# Swapping residues in a nanobody against a putative Se/S carrier protein

The target is a bacterial putative Se/S carrier protein-like domain-containing protein.

Target sequence: MEAPPYAVFLFPSVSHALKAEKILKEQGIVHKLIPVPRHISSDCGVCLRVAVAQQGLVAEALQGLVTWERMVLL

Starting nanobody, numbered sequentially along the chain: QVQLVESGGGMVQPGGSLRLSCAASGFKLRYYTLSWVRRAPGKGPEWVSTILAKGGTTNYADSVKGRFTISRDNAKNTLYLQMNSLKPEDTALYYCAATDYETQDTHWGQGTQVTVSS

Here is the predicted structure of the unmutated complex.
């Protein structure tokens, strides 16, 4: 499939991102915390990078548990 | 050589059923999280369903819950998607994807077309 290989989830704070990571670990969902890419935001922080194939799985896992601001395809 | 090959697509009327298969060669599916992702004309990728690498936990997009069932047969190295009660909005090119448990590297198939039309 021709698409960017990753999706990144952006959060209101580092605390939100860490809580999201904990949820994904508990559910066995592969992810990586990375620094927010500069072309997406000039703010310092972290985001969750996941395979594009799993973006919907991640959104469902976090629904009602951790707020995220937006999802960007890389 | 790593390869995923989807099959089972076709044209059906609304309310119909199809079963998609995704056969893997060159690697073992049991070490991968497996997903179905679909792409309608002019749209980006839409996640459909995932079955996790261990334990076999399954998850579905809200739009397909109760109608679609994902499964895997590790002995046959094959992923399946049973699609029931198909709607025109399910029309898309359906891809299987195998995502490495540790690296997030993803292998993709070439897709199989599903067309739901009167």
């Amino acid at each position: 499939m021709e698409a960017p290989p990753y999706a990144v989830f952006l959060f209101p704070s580092v605390s939100h991102a860490l809580k999201a990571e904990k949820i994904l670990k508990e559910q066995g969902i592969v992810h990586k915390l990375i620094p927010v890419p500069r072309h997406i935001s000039s703010d310092c922080g972290v985001c969750l990078r996941v395979a594009v194939a799993q973006q919907g799985l991640v959104a469902e896992a976090l629904q009602g548990l951790v707020t995220w601001e937006r999802m960007v395809l890389l | 050589q790593v390869q995923l090959v989807e099959s089972g697509g076709g044209m059906v009327q609304p309310g119909g059923s199809l079963r998609l298969s995704c056969a893997a060669s060159g690697f073992k599916l049991r070490y991968y999280t497996l997903s179905w992702v679909r792409r309608a004309p002019g749209k980006g990728p839409e996640w459909v369903s995932t079955i996790l690498a261990k334990g076999g936990t399954t998850n579905y997009a809200d739009s397909v819950k109760g109608r679609f069932t994902i499964s895997r047969d590790n002995a046959k190295n094959t992923l399946y998607l049973q699609m029931n009660s198909l709607k025109p909005e399910d029309t898309a090119l359906y891809y299987c994807a195998a995502t490495d448990y540790e690296t997030q590297d993803t292998h993709w198939g070439q897709g199989t077309q599903v067309t739901v039309s009167s």

All structures and binding verdicts here are computed predictions, untested by experiment.

## Round 1: A97P and Y101K

Problem: In the binder's CDR3 loop, A97 grazes target A53 and Y101 rests against target V30. Are A97P and Y101K predicted to make the binder less effective?

Solution: Yes, far less effective, with no reliable binding pose. Proline may distort the base of the loop, or charged lysine may suit the nonpolar valine poorly. The starting design remains the template for further swaps.

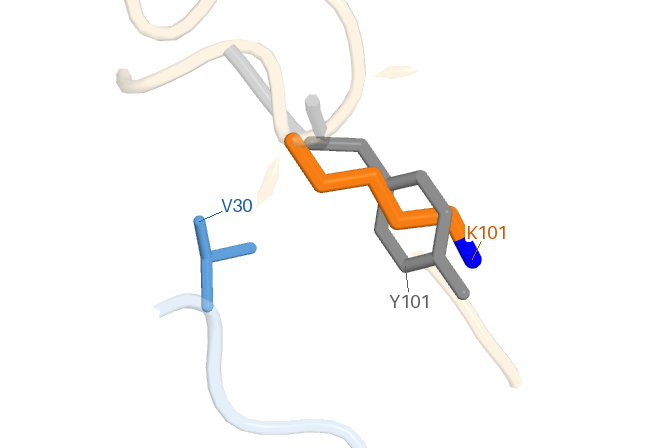
Y101K beside target V30, overlaid on the earlier pose, with the old side chain gray, the new orange and the target blue. Dashes in these pictures mark polar contacts in a single prediction; the text goes by what most predictions agree on, which may be fewer bonds.

## Round 2: S35G and T99S

Problem: Binder S35, in CDR1, brushes target A53 and Q54, while T99 in CDR3 sits against that same Q54. Do S35G and T99S affect binding?

Solution: They seem to: predicted binding weakens sharply, and the binder cannot be placed with confidence. Both swaps trim side chains, possibly removing support around target Q54. Neither is kept.

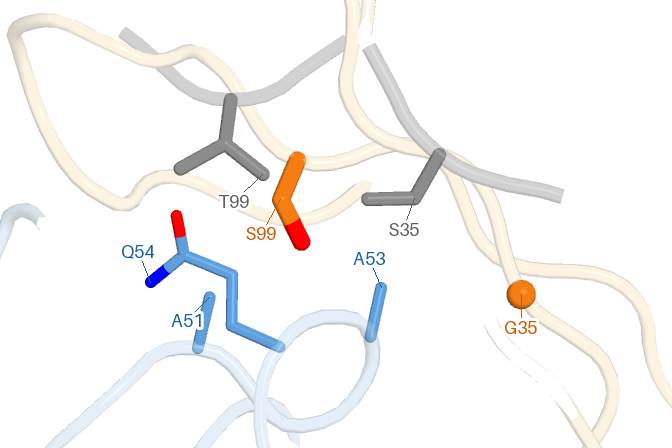
T99S and S35G with target A51, A53 and Q54.

## Round 3: T99N and Q104T

Problem: In CDR3, T99 contacts target Q54, while Q104 lies against target V30 and H31 and hydrogen-bonds to the target backbone at H31, R49 and A51. If T99N and Q104T were the only changes, would binding remain the same?

Solution: No, it is predicted to drop steeply. No dependable pose emerges, perhaps because threonine cannot reach the backbone as glutamine does, though T99N may contribute. The template stands.

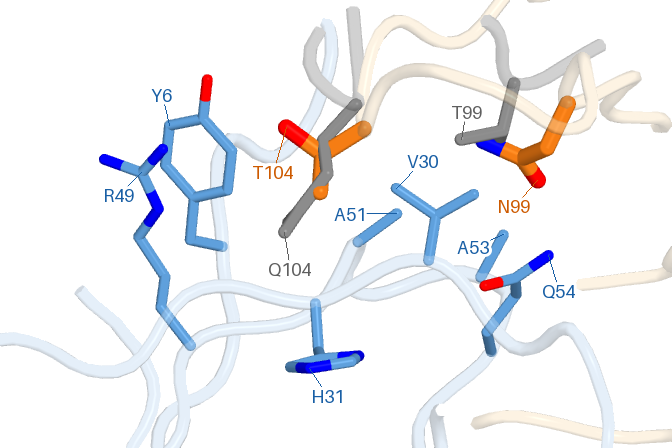
Q104T and T99N with target V30, H31, R49, A51 and Q54.

## Round 4: N59I and Q104N

Problem: Binder N59, in CDR2, leans on L57 in a target helix, and binder Q104 bonds to the target backbone. What is the verdict on N59I with Q104N: tighter, looser or the same?

Solution: Much looser in the prediction, with the pose unresolved. Asparagine keeps glutamine's amide but is a carbon shorter, which may put those bonds out of reach. Isoleucine's share is unknown, and both swaps are dropped.

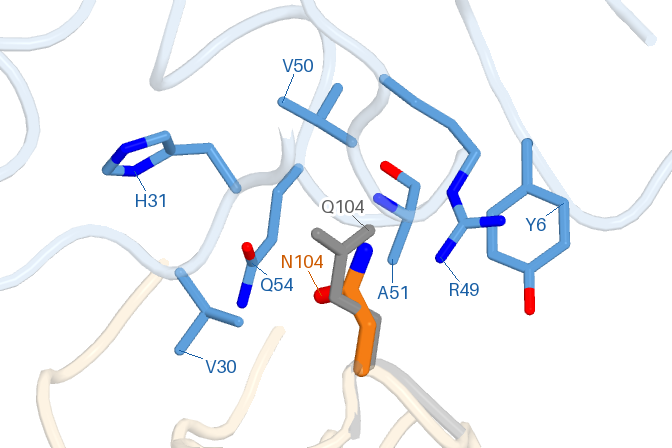
Q104N overlaid on the earlier pose, near target V30, H31, R49 and A51.

## Round 5: S35G and T99L

Problem: Binder S35 lightly touches target A53 and Q54, and binder T99 presses on Q54. Do S35G and T99L render the binder less effective?

Solution: Yes, predicted binding is weaker, and no pose is convincing. Branched, nonpolar leucine may fit poorly beside the glutamine, but S35G, shared with round 2, could equally be responsible. The template is unchanged.

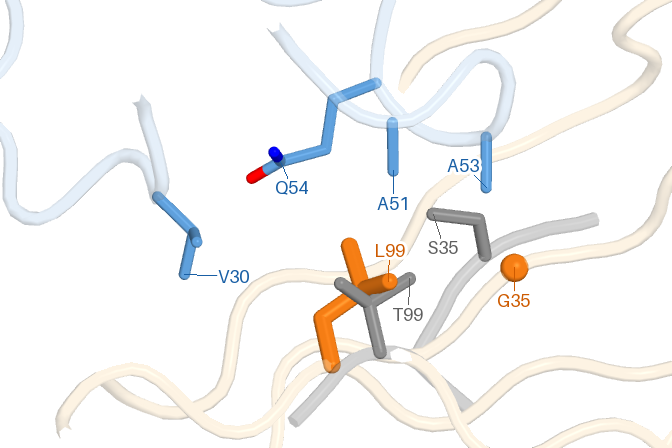
T99L and S35G with target V30, A51, A53 and Q54.

## Round 6: K54I and Y101T

Problem: Binder K54, in CDR2, makes no lasting target contact, while binder Y101 lies against target V30. Do K54I and Y101T alter binding?

Solution: They seem to: predicted binding improves, and both enter the template. Binder I54 still has no steady partner, and T101 only grazes target V30, so the contacts do not explain the gain. The aromatic ring at 101 appears dispensable.

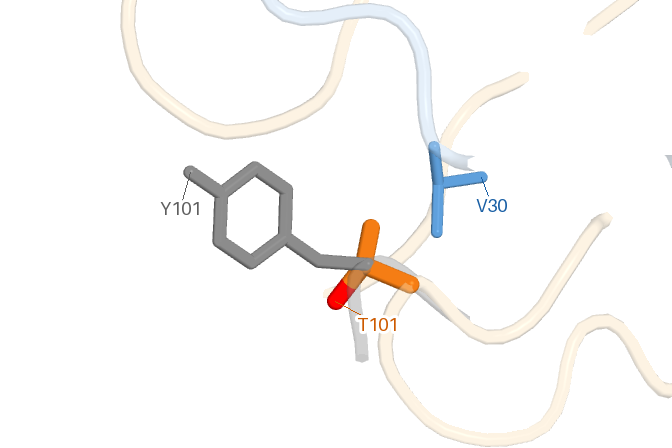
Y101T beside target V30.

## Round 7: Q104L and T106Q

Problem: Binder Q104 now sits against target V30, H31 and V50 and bonds to the backbone of target A51. Its CDR3 neighbor T106 skims target A51 and A53. With only Q104L and T106Q changed, would binding stay the same?

Solution: No, it is expected to fall greatly, leaving no trustworthy pose. Leucine cannot make glutamine's side-chain hydrogen bond, but the trouble may lie in combining these nearby swaps. The pair is discarded.

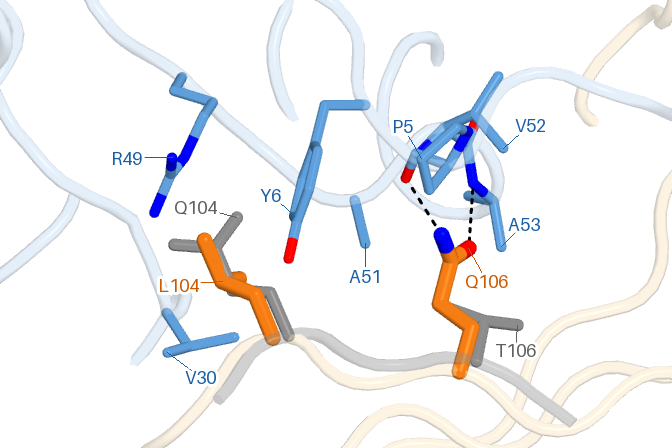
Q104L and T106Q with target Y6, V30, A51 and A53.

## Round 8: S35T and T50N

Problem: Binder S35 brushes target A53 and Q54, and T50 in CDR2 rests on target L57. Do S35T and T50N give tighter, looser or unchanged binding?

Solution: Far looser, as modelled, with the binder's placement uncertain. Asparagine may offer the leucine a poorer surface than threonine's methyl group does, or the added methyl at 35 may crowd its neighbors. Neither carries forward.

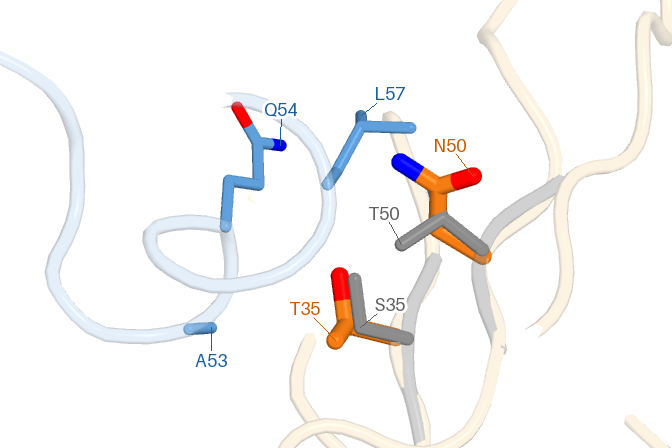
T50N and S35T overlaid on the earlier pose, with target A53, Q54 and L57.

## Round 9: T50F and T103Y

Problem: Binder T50 meets target L57, while T103 in CDR3 just reaches target Y6 and R49. Do T50F and T103Y make binding less effective?

Solution: Yes, much less in the prediction, which finds no secure pose. Although phenylalanine suits leucine chemically, either new ring may be too bulky for a threonine's space. The template stays.

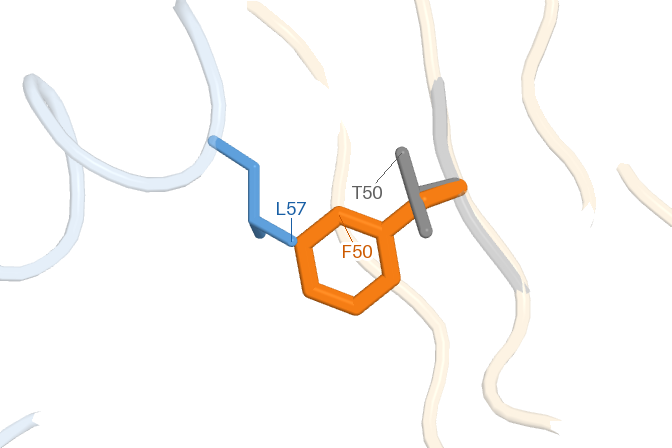
T50F overlaid on the earlier pose beside target L57.

## Round 10: T99H and T106F

Problem: Binder T99 lies against target Q54, and binder T106 grazes target A51 and A53. Do T99H and T106F affect binding?

Solution: Apparently so: computed binding weakens greatly, with no clear pose. Rings in place of these small side chains could crowd the target's A51 to Q54 stretch. Both swaps are set aside.

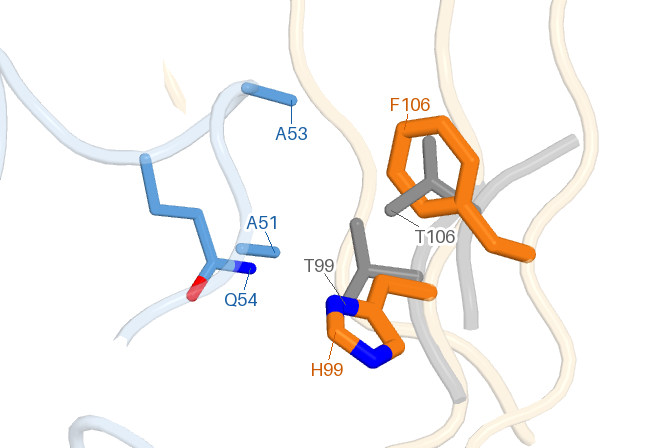
T99H and T106F overlaid on the earlier pose, with target A51, A53 and Q54.

## Round 11: T99A and D105N

Problem: In CDR3, T99 contacts target Q54 and D105 brushes target Y6. If only T99A and D105N separated a variant from the template, would binding hold steady?

Solution: No, a large decrease is predicted, and the pose is unreliable. Alanine may give up useful packing, or losing aspartate's charge may unsettle the loop. The template is retained.

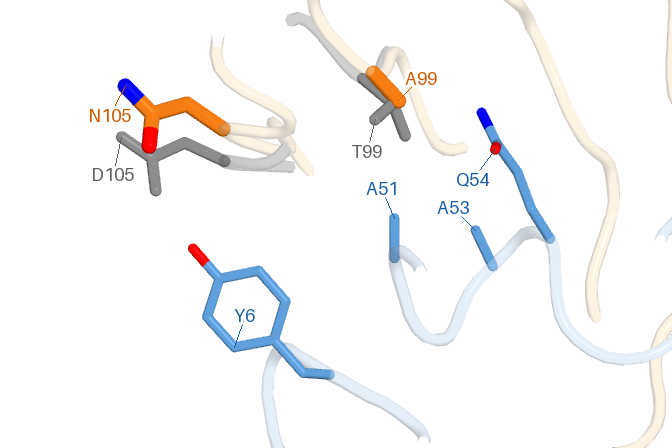
T99A and D105N with target Y6, A51, A53 and Q54.

## Round 12: S35L and Q104L

Problem: Binder S35 skims target A53 and Q54, while binder Q104 contacts target V30, H31, V50 and the A51 backbone. Is binding tighter, looser or the same with S35L and Q104L?

Solution: Far looser by prediction, without a credible pose. Position 35 may lack room for leucine, though its effect cannot be separated from that of Q104L. Neither is adopted.

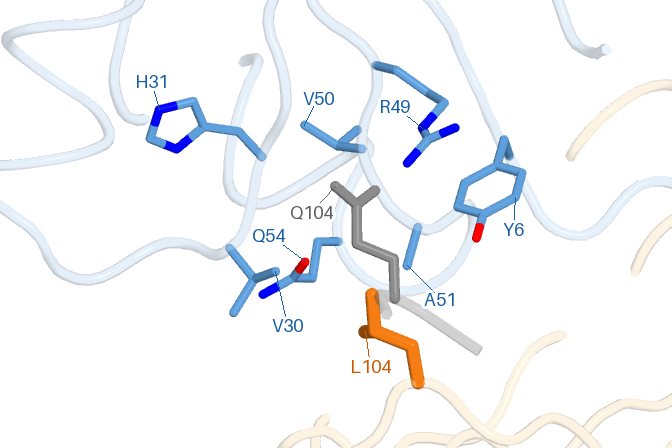
Q104L among target Y6, V30, H31, V50 and A51.

## Round 13: N59D and Q104L

Problem: Binder N59 rests on target L57, and binder Q104 bonds to the target's A51 backbone beside V30, H31 and V50. Do N59D and Q104L render the binder less effective?

Solution: No, it is predicted to be about equally effective, so the template stays. Binder D59 still meets target L57, though close to the like charge of target E60. Binder L104 loses the hydrogen bond but nestles against target Y6, V30, H31 and V50. Nonpolar packing may compensate, suggesting that Q104L alone does not explain rounds 7 and 12.

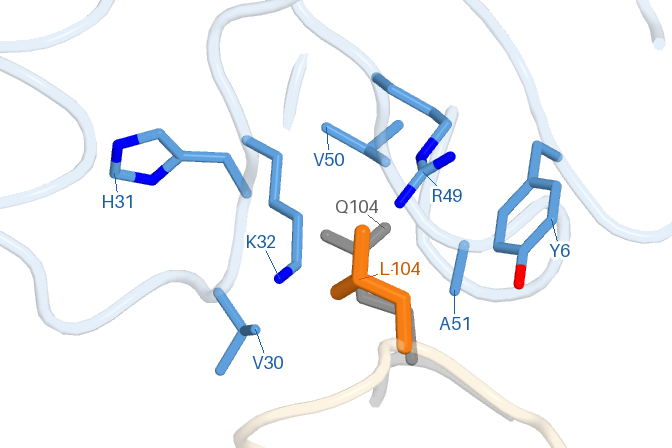
Q104L with target Y6, V30, H31 and V50.

## Round 14: L52T and A97V

Problem: L52 in CDR2 lightly touches target Q27, G28 and L57, and binder A97 grazes target A53. Do L52T and A97V change binding?

Solution: They seem to: modelled binding weakens severely, with no settled pose. Such light contacts hardly explain the loss, though either residue might help shape its loop. Both swaps are dropped.

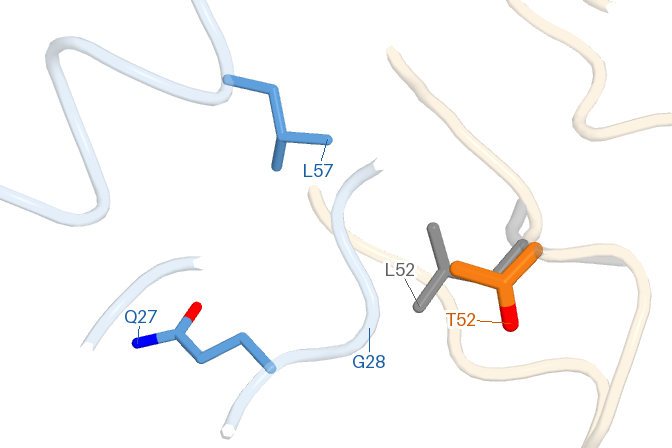
L52T with target Q27, G28 and L57.

## Round 15: N59G and Q104N

Problem: Binder N59 leans on target L57, and binder Q104 engages target V30, H31, V50 and A51. With N59G and Q104N as the only differences, would binding remain the same?

Solution: No, it is predicted to decrease. Binder G59 scarcely reaches target L57, while N104 sits against target Y6, V30 and A51 without the backbone hydrogen bond. Shorter reach at either position is a plausible cause, and the template stands.

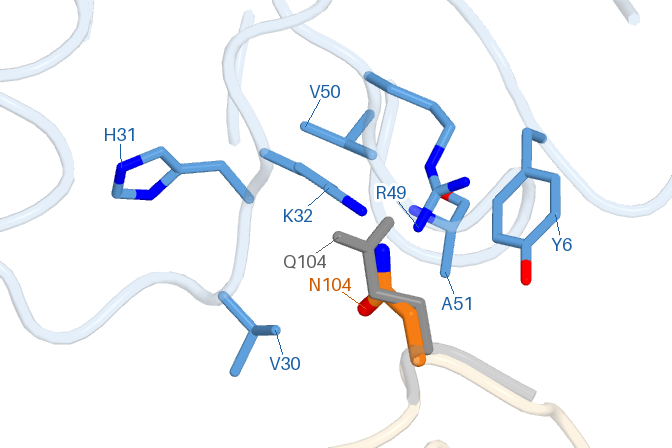
Q104N with target Y6, V30, H31, V50 and A51.

## Round 16: T33L and T99H

Problem: T33 in CDR1 brushes target Q54, which binder T99 contacts more fully. What is the verdict on T33L with T99H: tighter, looser or the same?

Solution: Much looser, as computed, with no dependable placement. Larger side chains may crowd the target glutamine, and leucine's cannot hydrogen-bond to it. Neither swap is kept.

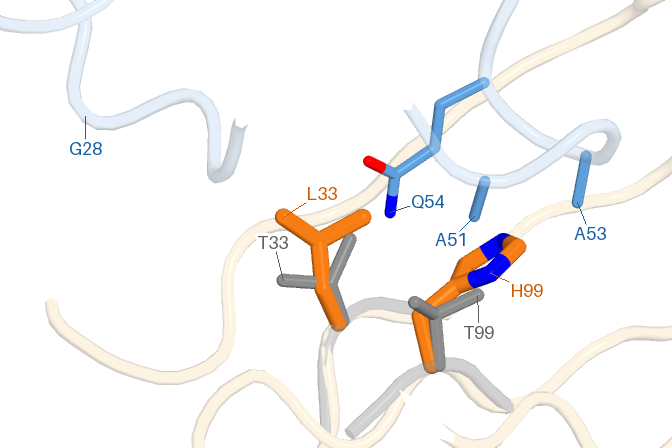
T99H and T33L overlaid on the earlier pose, with target G28, A51, A53 and Q54.

## Round 17: T33D and T106Q

Problem: Binder T33 only grazes target Q54, as binder T106 does target A51 and A53. Do T33D and T106Q make the binder less effective?

Solution: No, it is predicted to be far more effective, and this becomes the template. Binder D33 hydrogen-bonds to target Q54. Binder Q106 lies against target A51 and bonds to the target backbone at P5, V52 and A53, while binder Q104 gains a hydrogen bond to target R49. Aspartate probably suits the target's amide, and glutamine's length probably brings the backbone within reach, but the credit cannot be divided.

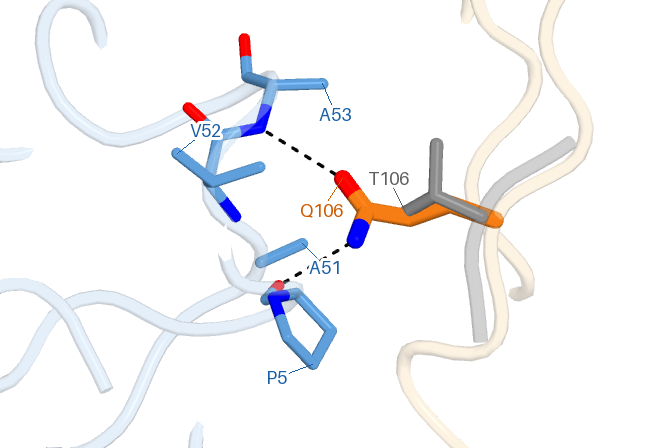
T106Q with target P5, A51, V52 and A53.

## Round 18: D33T and D100F

Problem: Binder D33 hydrogen-bonds to target Q54, and D100 in CDR3 skims target V30. Do D33T and D100F affect binding?

Solution: It seems so: predicted binding weakens sharply, and the pose becomes uncertain despite binder Q106 remaining. Losing the bond to target Q54 is a plausible cause, although phenylalanine could also disrupt CDR3. The template keeps both aspartates.

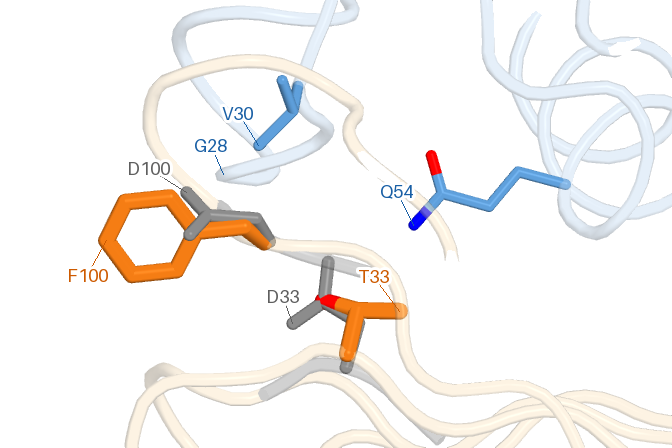
D33T and D100F with target G28, V30 and Q54.

## Round 19: Q104L and Q106T

Problem: Binder Q104 rests against target Y6, V30, H31 and V50 and bonds to the side chain and backbone of target R49. Binder Q106 bonds to the target backbone at P5, V52 and A53. With only Q104L and Q106T changed, would binding remain the same?

Solution: Yes, predicted binding is about the same, and the template stays. Binder L104 keeps the packing without the hydrogen bonds, T106 merely brushes target A51 and A53, and T99 gains contact with target A51. Packing may offset the lost bonds, and the retained D33 may account for much of round 17's gain.

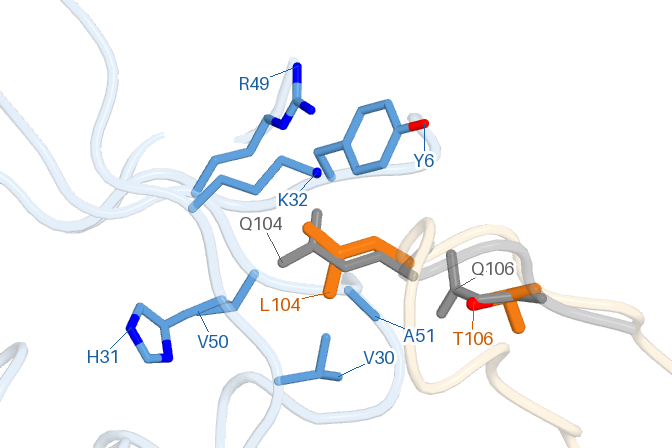
Q104L and Q106T with target Y6, V30, H31, R49, V50 and A51.

## The resulting design

The best design comes from round 17 and carries T33D, K54I, Y101T and T106Q. It is predicted to bind far better than the start, with moderate confidence in the modelled interface.

Final sequence: QVQLVESGGGMVQPGGSLRLSCAASGFKLRYYDLSWVRRAPGKGPEWVSTILAIGGTTNYADSVKGRFTISRDNAKNTLYLQMNSLKPEDTALYYCAATDTETQDQHWGQGTQVTVSS

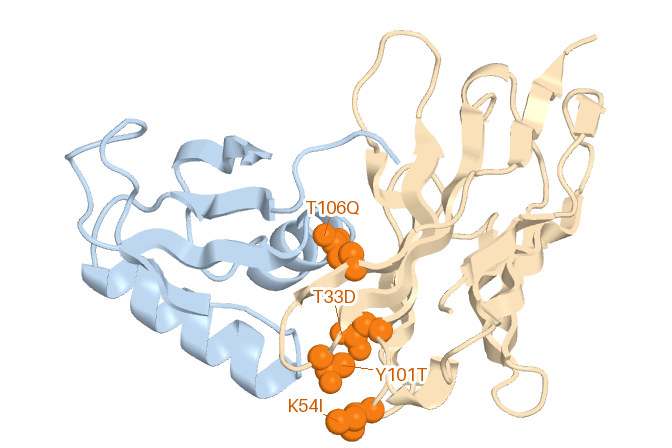
The final complex, with the target pale blue, the binder pale orange and side chains changed from the start as orange spheres.

## What this target wants

The predictions favor compact polar residues around target Q54: aspartate at binder position 33 to accept a hydrogen bond, threonine at 99 for packing and serine at 35. Every variant altering 35 or 99 fares worse, though always with a second swap.

At binder 104, they favor enough reach to meet target Y6, V30, H31 and V50. Glutamine provides it, as does leucine in some combinations. Glutamine at binder 106 adds bonds to the target backbone, yet threonine does about as well alongside D33 and L104.

Binder W47, T50 and N59 cover target L57. Framework residues P45, Y95 and W108 meet target M1, V37 and W108 meet target A53, R39 bonds to the backbone of target E2, and K65 forms a salt bridge with target E60. No swap tests these framework contacts.

The predictions disfavor variants with rings at binder 50, 99 or 106, shorter side chains at 104, or replacements for L52 or A97. Because the swaps come in pairs, these cautions are tentative for any single residue.